Q: The target is a DUF2141 domain-containing protein from Alphaproteobacteria: MRSILFCAALFACTMSLANAQTAGRPASGKLSVSVSGMRSDSGVVRCGLYASADGFRQPGREQSGVTAKPNGGQATCVFSGLAAGTYAIAVFHAEQNETQIEYGMFGKPKQGFGFSRNPATTFGPPSFEAASFSYSGGNETVRVTLHY

The starting design is a 92-residue minibinder: SEAIRLFVEMLREAYERYAGEFSEEDLEFLRDFMRDLEEDPRIQRAFERMLAEGPDHSPEEQIRAAKETFKNDPEAFIKMAKRTYRELKLMA

In silico complex, binder last:
């Protein structure tokens, strides 16, 4: 009955718990989405968070959605409780408080829209890969510029 | 222009790579589009204007983004090309 045996047992248990608790745990930080380029302060900005290419840019397929009020052509969407990982953000300006992005005759959005990493959208919407970024779980800010 | 050459090259690569997957109508469309981009000054000017409307990205970056988005997806590629040609004709 020596202190060394007791310490060794605690050390092995501690290593086991650390490994189990690290996997899959949500981070405590906040991911802020700084949105600019709005043509008006009317309505709201809607930000959708996506964790994979599956369902990317599709209504109702986002992992999380938040809104922000425009003020002076700026808005900030905040995502909390988000685990470290790879994500993409899609944003649209609902000037009439629309709940979904609406498309014109040629498949182009009627609202101002943008994506994380500001990929070119001249020939169509971006892939998840082109819009995706790594989130560490800390307090981070990504910038999205809207285009009309 | 260099942007037109790059875009035509992208169309030609898709034409050659996916010839067996495209319908004969789609193949004829791609040939017509490439011809107009190479030969019709009104379509050429419309294409340059379309690229100028994306001021945050160079023409080359805009075409590179299209190549990345539609790589290995011939169905999405042909839809993009048809939409683009339709818009260019309206702008012309």
């Amino acid at each position: 009955m020596r202190s060394i045996l007791f310490c060794a047992a605690l050390f092995a248990c501690t290593m086991s718990l650390a490994n189990a608790q690290t996997a899959g745990r949500p981070a405590s930080g906040k991911l802020s989405v700084s949105v600019s380029g709005m043509r008006s302060d009317s309505g709201v900005v809607r930000c959708g968070l996506y964790a994979s290419a599956d369902g990317f840019r599709q209504p109702g397929r986002e992992q999380s959605g938040v809104t922000a009020k425009p003020n002076g052509g700026q808005a900030t969407c905040v995502f909390s409780g988000l685990a470290a990982g790879t994500y993409a953000i899609a944003v649209f300006h609902a000037e009439q408080n629309e709940t979904q992005i609406e498309y014109g005759m040629f498949g182009k959005p009627k609202q101002g829209f943008g994506f994380s990493r500001n990929p070119a959208t001249t020939f169509g919407p971006p892939s998840f890969e082109a819009a995706s970024f790594s989130y560490s779980g800390g307090n981070e800010t990504v910038r999205v510029t809207l285009h009309y | 222009s260099e942007a037109i050459r790059l875009f035509v090259e992208m169309l030609r690569e898709a034409y050659e790579r996916y010839a067996g997957e495209f319908s004969e109508e789609d193949l004829e469309f791609l040939r017509d589009f490439m011809r107009d981009l190479e030969e019709d000054p009104r379509i050429q000017r419309a294409f340059e204007r379309m690229l100028a409307e994306g001021p945050d990205h160079s023409p080359e970056e805009q075409i590179r983004a299209a190549k990345e988005t539609f790589k290995n997806d011939p169905e999405a590629f042909i839809k993009m090309a048809k939409r683009t040609y339709r818009e260019l004709k309206l702008m012309a």

Where do they meet?

A: Mainly at a target loop that presents F123. Binder residues F7, F47, L51, A66, M80 and T84 surround that ring, and R83 hydrogen-bonds to its backbone. Binder M50, H57, Q62 and A65 meet the preceding stretch, N118 to T122, while R86 and L90 rest on target F106. All structures and binding changes here are computed predictions, unconfirmed by measurement.

Q: With the starting design as the current lead, is L51F/T84Q expected to bind less well?

A: Yes, far weaker binding is predicted. Binder L51 in helix 3 and T84 in helix 5 both flank target F123, and the variant cannot be placed reliably. The larger side chains may crowd the pocket, with glutamine also bringing an amide that is costly to bury.

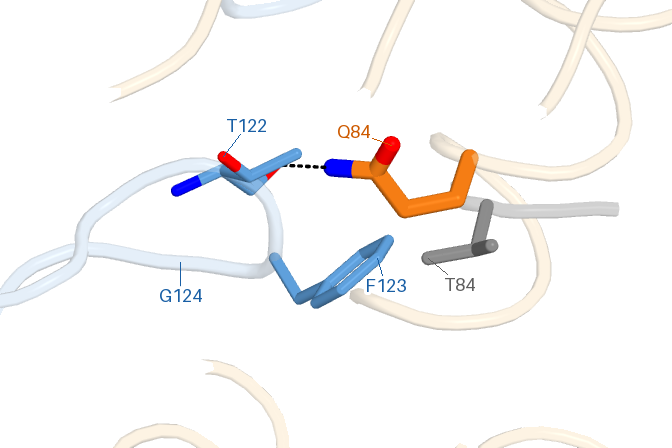
Binder T84Q beside target T122, F123 and G124, with the old side chain gray, the new one orange and target residues blue. Only one of the repeated predictions is pictured each time, with dashes for its possible hydrogen bonds; only those that persist from model to model count as bonds in the text.

Q: Does E68K/M80I weaken or strengthen the modelled association?

A: It is predicted to weaken it. Binder position 68 makes no lasting contact with either charge. I80 still meets target F123, but binder R83 loses its hydrogen bond to that residue's backbone. Branched isoleucine may seat the ring differently from flexible methionine, though the charge reversal could also matter.

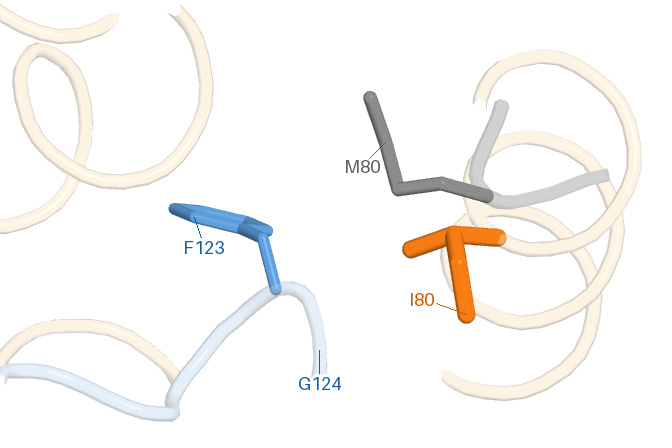
Binder M80I beside target F123 and G124.

Q: If M80F/R83M were the only difference from the current lead, would computed binding stay the same?

A: No, predicted binding falls sharply. These helix 5 positions originally hold target F123 by its ring and backbone, and no dependable pose emerges afterward. Phenylalanine may take up room the target ring needs, and methionine cannot donate arginine's hydrogen bond.

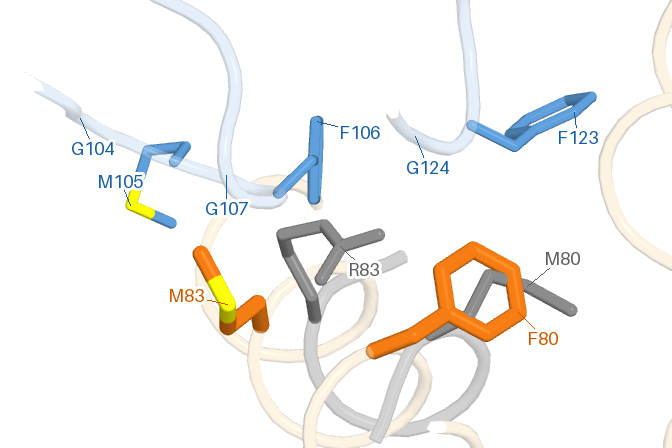
Binder M80F/R83M near target M105, F106, F123 and G124.

Q: Is F7V/E61K expected to bind less well than the current lead?

A: Yes, much weaker binding is predicted. Binder F7 reaches from helix 1 to target F123, whereas E61 only grazes target A120. The variant has no trustworthy pose, but the small valine plausibly leaves a gap in the pocket wall.

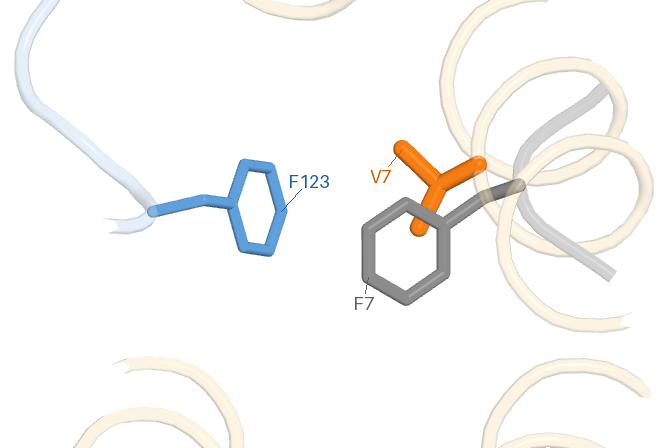
Binder F7V beside target F123.

Q: Does F47L/M50Q strengthen or weaken modelled binding?

A: It greatly weakens predicted binding. In binder helix 3, F47 lies against target F123 and M50 against T122. The variant's placement is uncertain. Shrinking one side chain and making the other polar probably erodes the nonpolar surface that receives the loop.

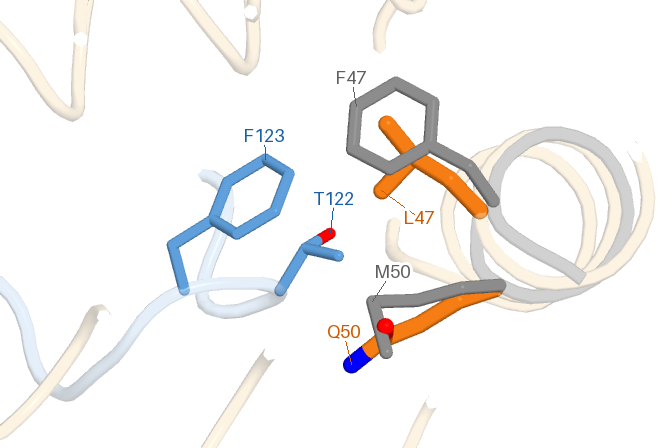
Binder F47L/M50Q, laid onto the earlier pose, with target T122 and F123.

Q: Would computed binding be unchanged with F70M/R83M?

A: No, a large decrease is predicted. Binder F70 in helix 4 only brushes target F123, while R83 bonds to its backbone, and the variant finds no convincing pose. Losing the ring might loosen the binder's own packing. R83M again has a partner edit, so its share is unknown.

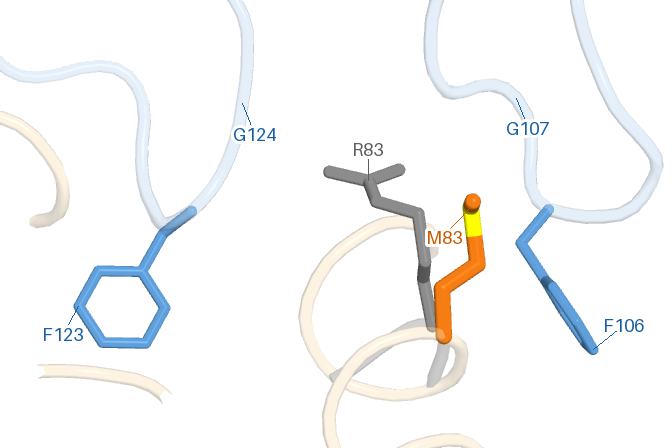
Binder R83M, laid onto the earlier pose, with target F106, G107, F123 and G124.

Q: Is M50Q/R86E expected to bind less well than the current lead?

A: Yes, it is predicted to be far worse. The binder shifts: position 50 leaves target T122 and merely skims F106, position 86 loses its hold on F106, and R83 loses its bond to the target F123 backbone. Both edits probably suit these surfaces poorly, since glutamine is more polar than methionine and glutamate lacks arginine's reach and its attraction to aromatic rings.

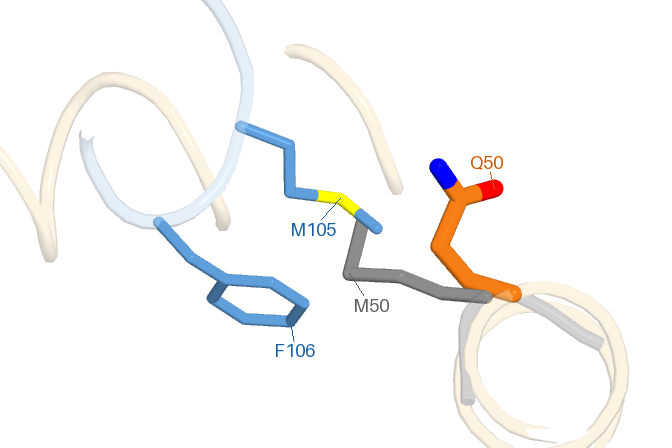
Binder M50Q near target M105 and F106, with the old binder laid onto the new pose.

Q: Does H57Y/A66L weaken or strengthen the predicted association?

A: The modelled association weakens greatly. Binder H57, in a loop, lies along target N118, P119 and A120 and hydrogen-bonds to the N118 and A120 backbone. Binder A66 touches target F123. No reliable pose remains. Tyrosine may not reproduce histidine's bonding geometry, and leucine may overfill a space suited to alanine.

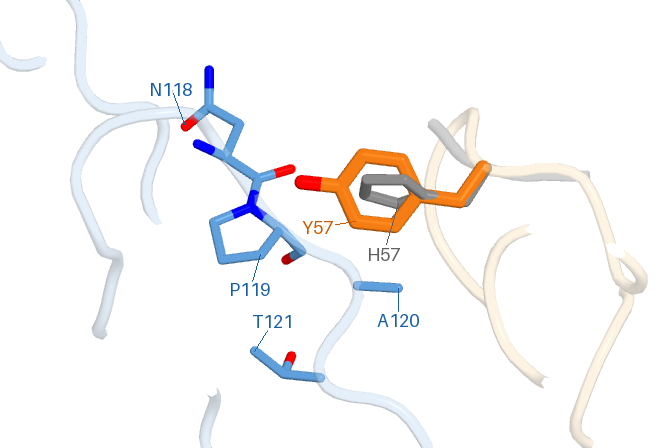
Binder H57Y, laid onto the earlier pose, with target N118 to T121.

Q: If only F7L/E68M changed, would modelled binding stay level?

A: No, it is predicted to drop steeply. Binder L7 no longer holds target F123, and H57 loses its bond to the target A120 backbone. New contacts, from binder M68 to target A130 and binder I63 to F123, apparently fail to compensate.

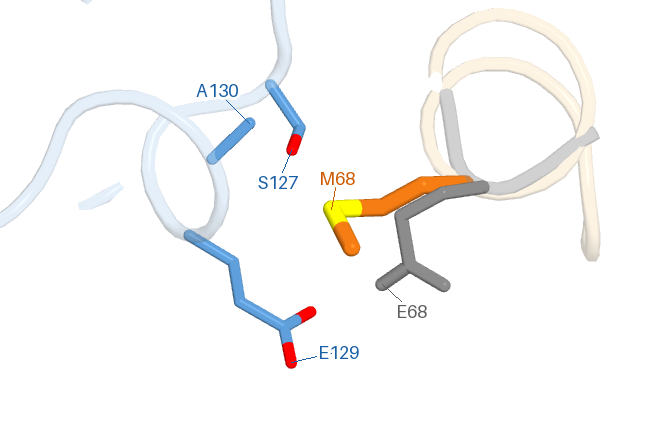
Binder E68M near target S127, E129 and A130.

Q: Would F7L/E61Q be expected to bind less well?

A: Yes, far weaker binding is predicted. Binder Q61 grazes target A120 just as glutamate does, while L7 again loses target F123 and binder I63 meets the ring. The recurrence suggests that position 7 needs phenylalanine's reach, although no variant changes it alone.

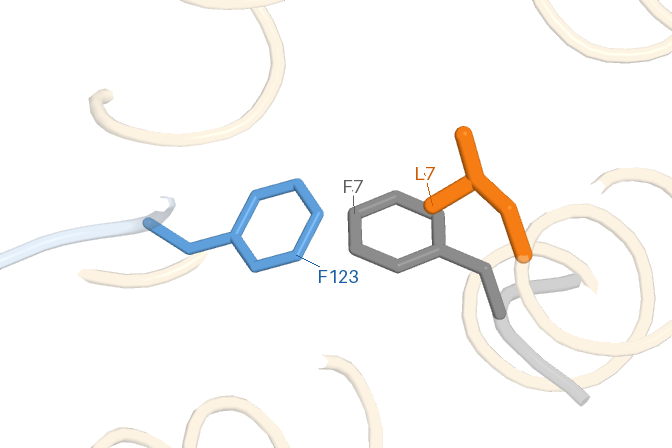
Binder F7L beside target F123.

Q: Which way does H57K/A65E move computed binding?

A: Strongly downward in the predictions. The pose moves, and binder K57 gives up histidine's bonds to target N118 and A120 for a faint touch on target H147. Binder E65 still rests on A120, as alanine does. Together with the tyrosine variant, this suggests that histidine's compact, hydrogen-bonding ring suits that stretch of backbone.

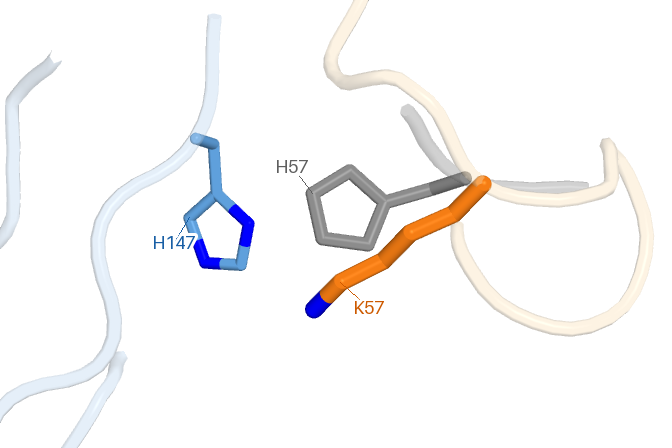
Binder H57K near target H147, with the old binder laid onto the new pose.

Q: If M50L/G54E were the only difference, would modelled binding remain the same?

A: No, it is predicted to increase, and this variant becomes the current lead. Binder L50 keeps methionine's nonpolar contact with target T122. In the binder loop, G54 has no stable contact, but E54 lies against target A120 and T121 and hydrogen-bonds to the T121 side chain and the T121 and T122 backbone. A carboxylate readily accepts bonds from hydroxyl and backbone NH groups, which may explain the gain, though leucine could contribute.

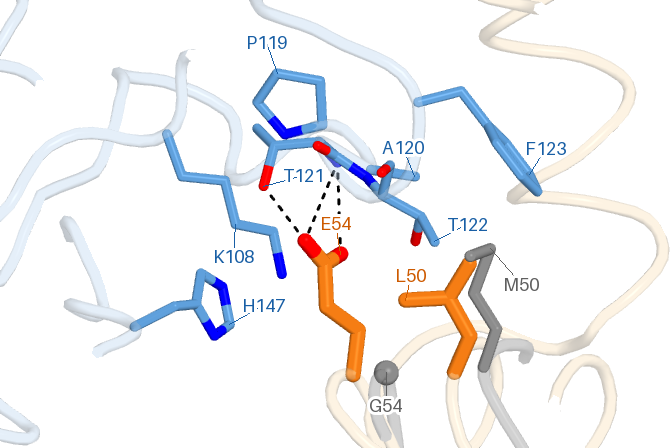
Binder M50L/G54E with target K108, A120, T121, T122 and F123.

Q: Would E61I/Q62D be expected to bind less well than this new lead?

A: Yes, much weaker binding is predicted. In helix 4, binder I61 remains marginal at target A120. D62 keeps glutamine's hydrogen bond to target T122 but trades contact with A120 for F123, which binder I63 also meets. Binder H57 loses its contact with target P119 and its bond to A120. The shorter, charged aspartate may support this end of the loop less well.

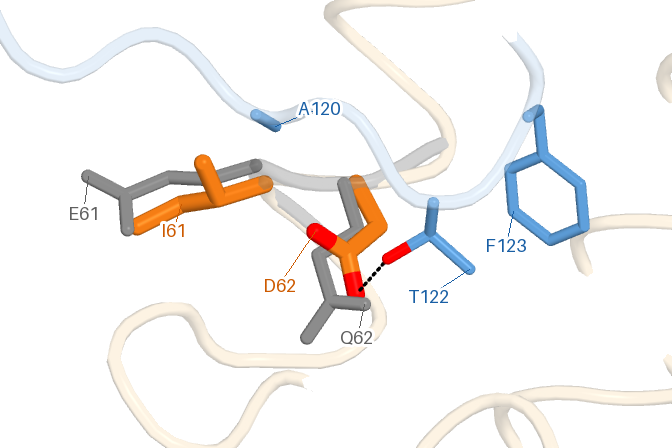
Binder E61I/Q62D beside target A120, T122 and F123.

Q: Does R83N/E87D weaken or strengthen the modelled association?

A: Neither: predicted binding is comparable, and the edits are not kept. In the current lead, binder R83 rests on target F106 and bonds to the F106 and F123 backbone. N83 loses all of that, and binder R86 and L90 leave F106. However, binder D87 keeps glutamate's F106 contact, bonds to its backbone and reaches target M105. Binder L50 also gains F106 and F123, and E54 forms a salt bridge with target K108. These gains may offset the losses, so R83 appears replaceable in this setting.

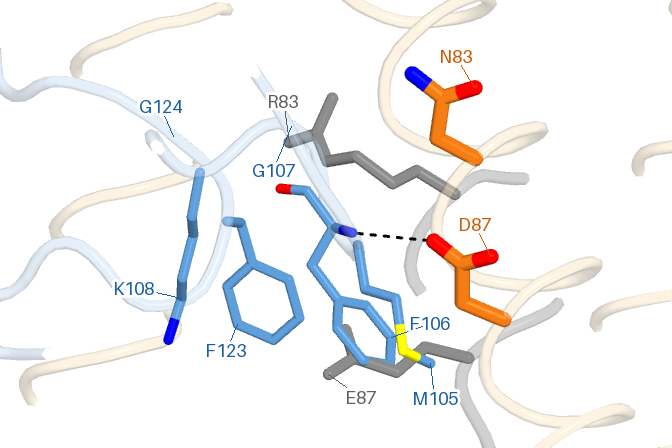
Binder R83N/E87D with target M105, F106, K108 and F123.

Q: Would computed binding stay the same with just Q62R/R86K?

A: No, it is predicted to decrease. Binder K86 stays on target F106. R62 retains the hydrogen bond to target T122 but, like aspartate, exchanges A120 for F123. Binder E54 gains contacts with T122, and I63 with F123, so the contacts do not clearly explain the decline. Losing glutamine's fit against A120 is one possibility.

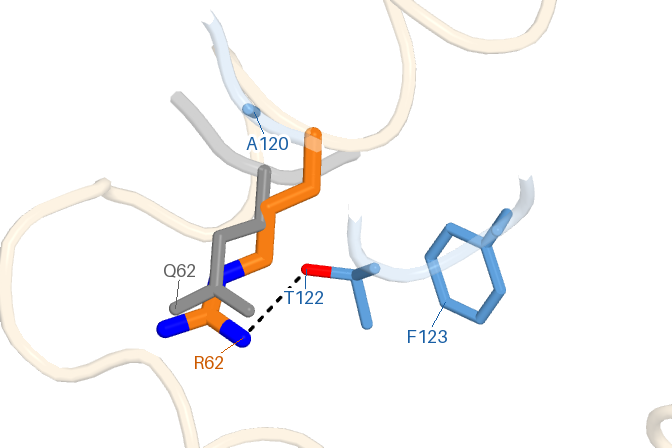
Binder Q62R beside target A120, T122 and F123.

Q: Is T69R/F70Y expected to bind less well than the current lead?

A: No, better binding is predicted, and both edits are kept. In binder helix 4, T69 only skims target P125, P126 and S127, and F70 brushes F123. The longer R69 hydrogen-bonds to the P125 backbone, while Y70 keeps the ring and adds a hydroxyl that bonds to the F123 backbone. Together these bonds seem to outweigh any repulsion between binder R69 and nearby target R57.

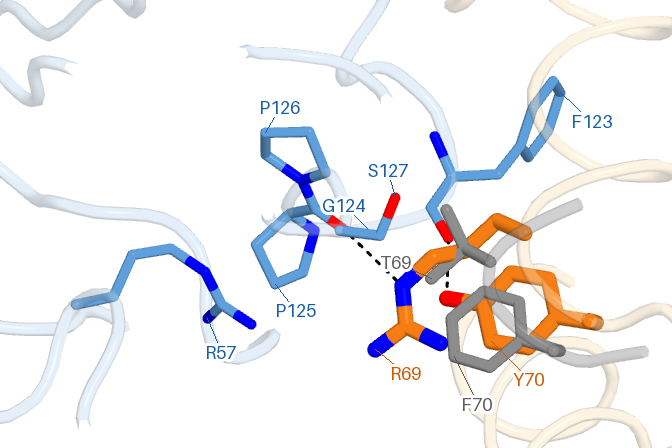
Binder T69R/F70Y with target R57, F123, P125, P126 and S127.

Q: Which design is best overall?

A: The one carrying M50L/G54E/T69R/F70Y, which has a confidently modelled interface and is predicted to bind far better than the start: SEAIRLFVEMLREAYERYAGEFSEEDLEFLRDFMRDLEEDPRIQRAFERLLAEEPDHSPEEQIRAAKERYKNDPEAFIKMAKRTYRELKLMA

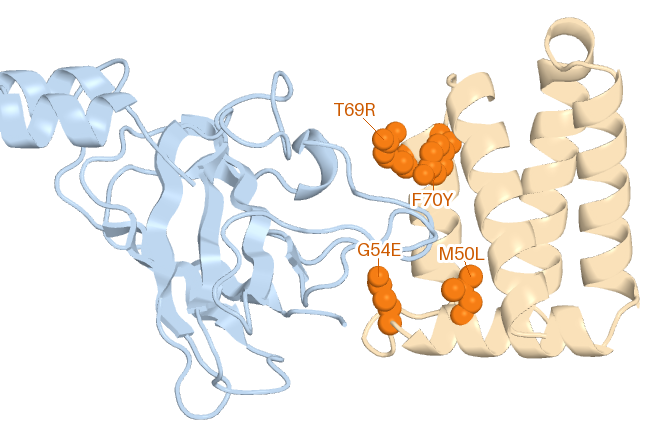
The whole final complex, with the target pale blue, the binder pale orange and the M50L/G54E/T69R/F70Y side chains as orange spheres.

Q: What does this target want from a binder?

A: The predictions favor a closely fitted, largely nonpolar pocket for target F123, built from binder F7 and F47 as aromatic walls, aliphatic L51 and M80, and small A66 and T84. They also favor a nonpolar residue at binder position 50 against target T122.

Around that pocket, they favor polar side chains that reach the target loop, especially its backbone: binder H57 to N118, E54 to T121 and T122, Q62 to the T122 side chain, Y70 to F123 and R69 to P125. In the final model, binder E53 also pairs with target K108, and D56 bonds to target N118. Long side chains at binder positions 83, 86, 87 and 90 cover target F106, with some room for rearrangement.

The predictions disfavor shrinking the pocket's aromatic walls, enlarging its other residues, putting glutamine at 50, and the replacements tried for H57 and Q62. Because the edits come in pairs, each single-position preference remains an inference.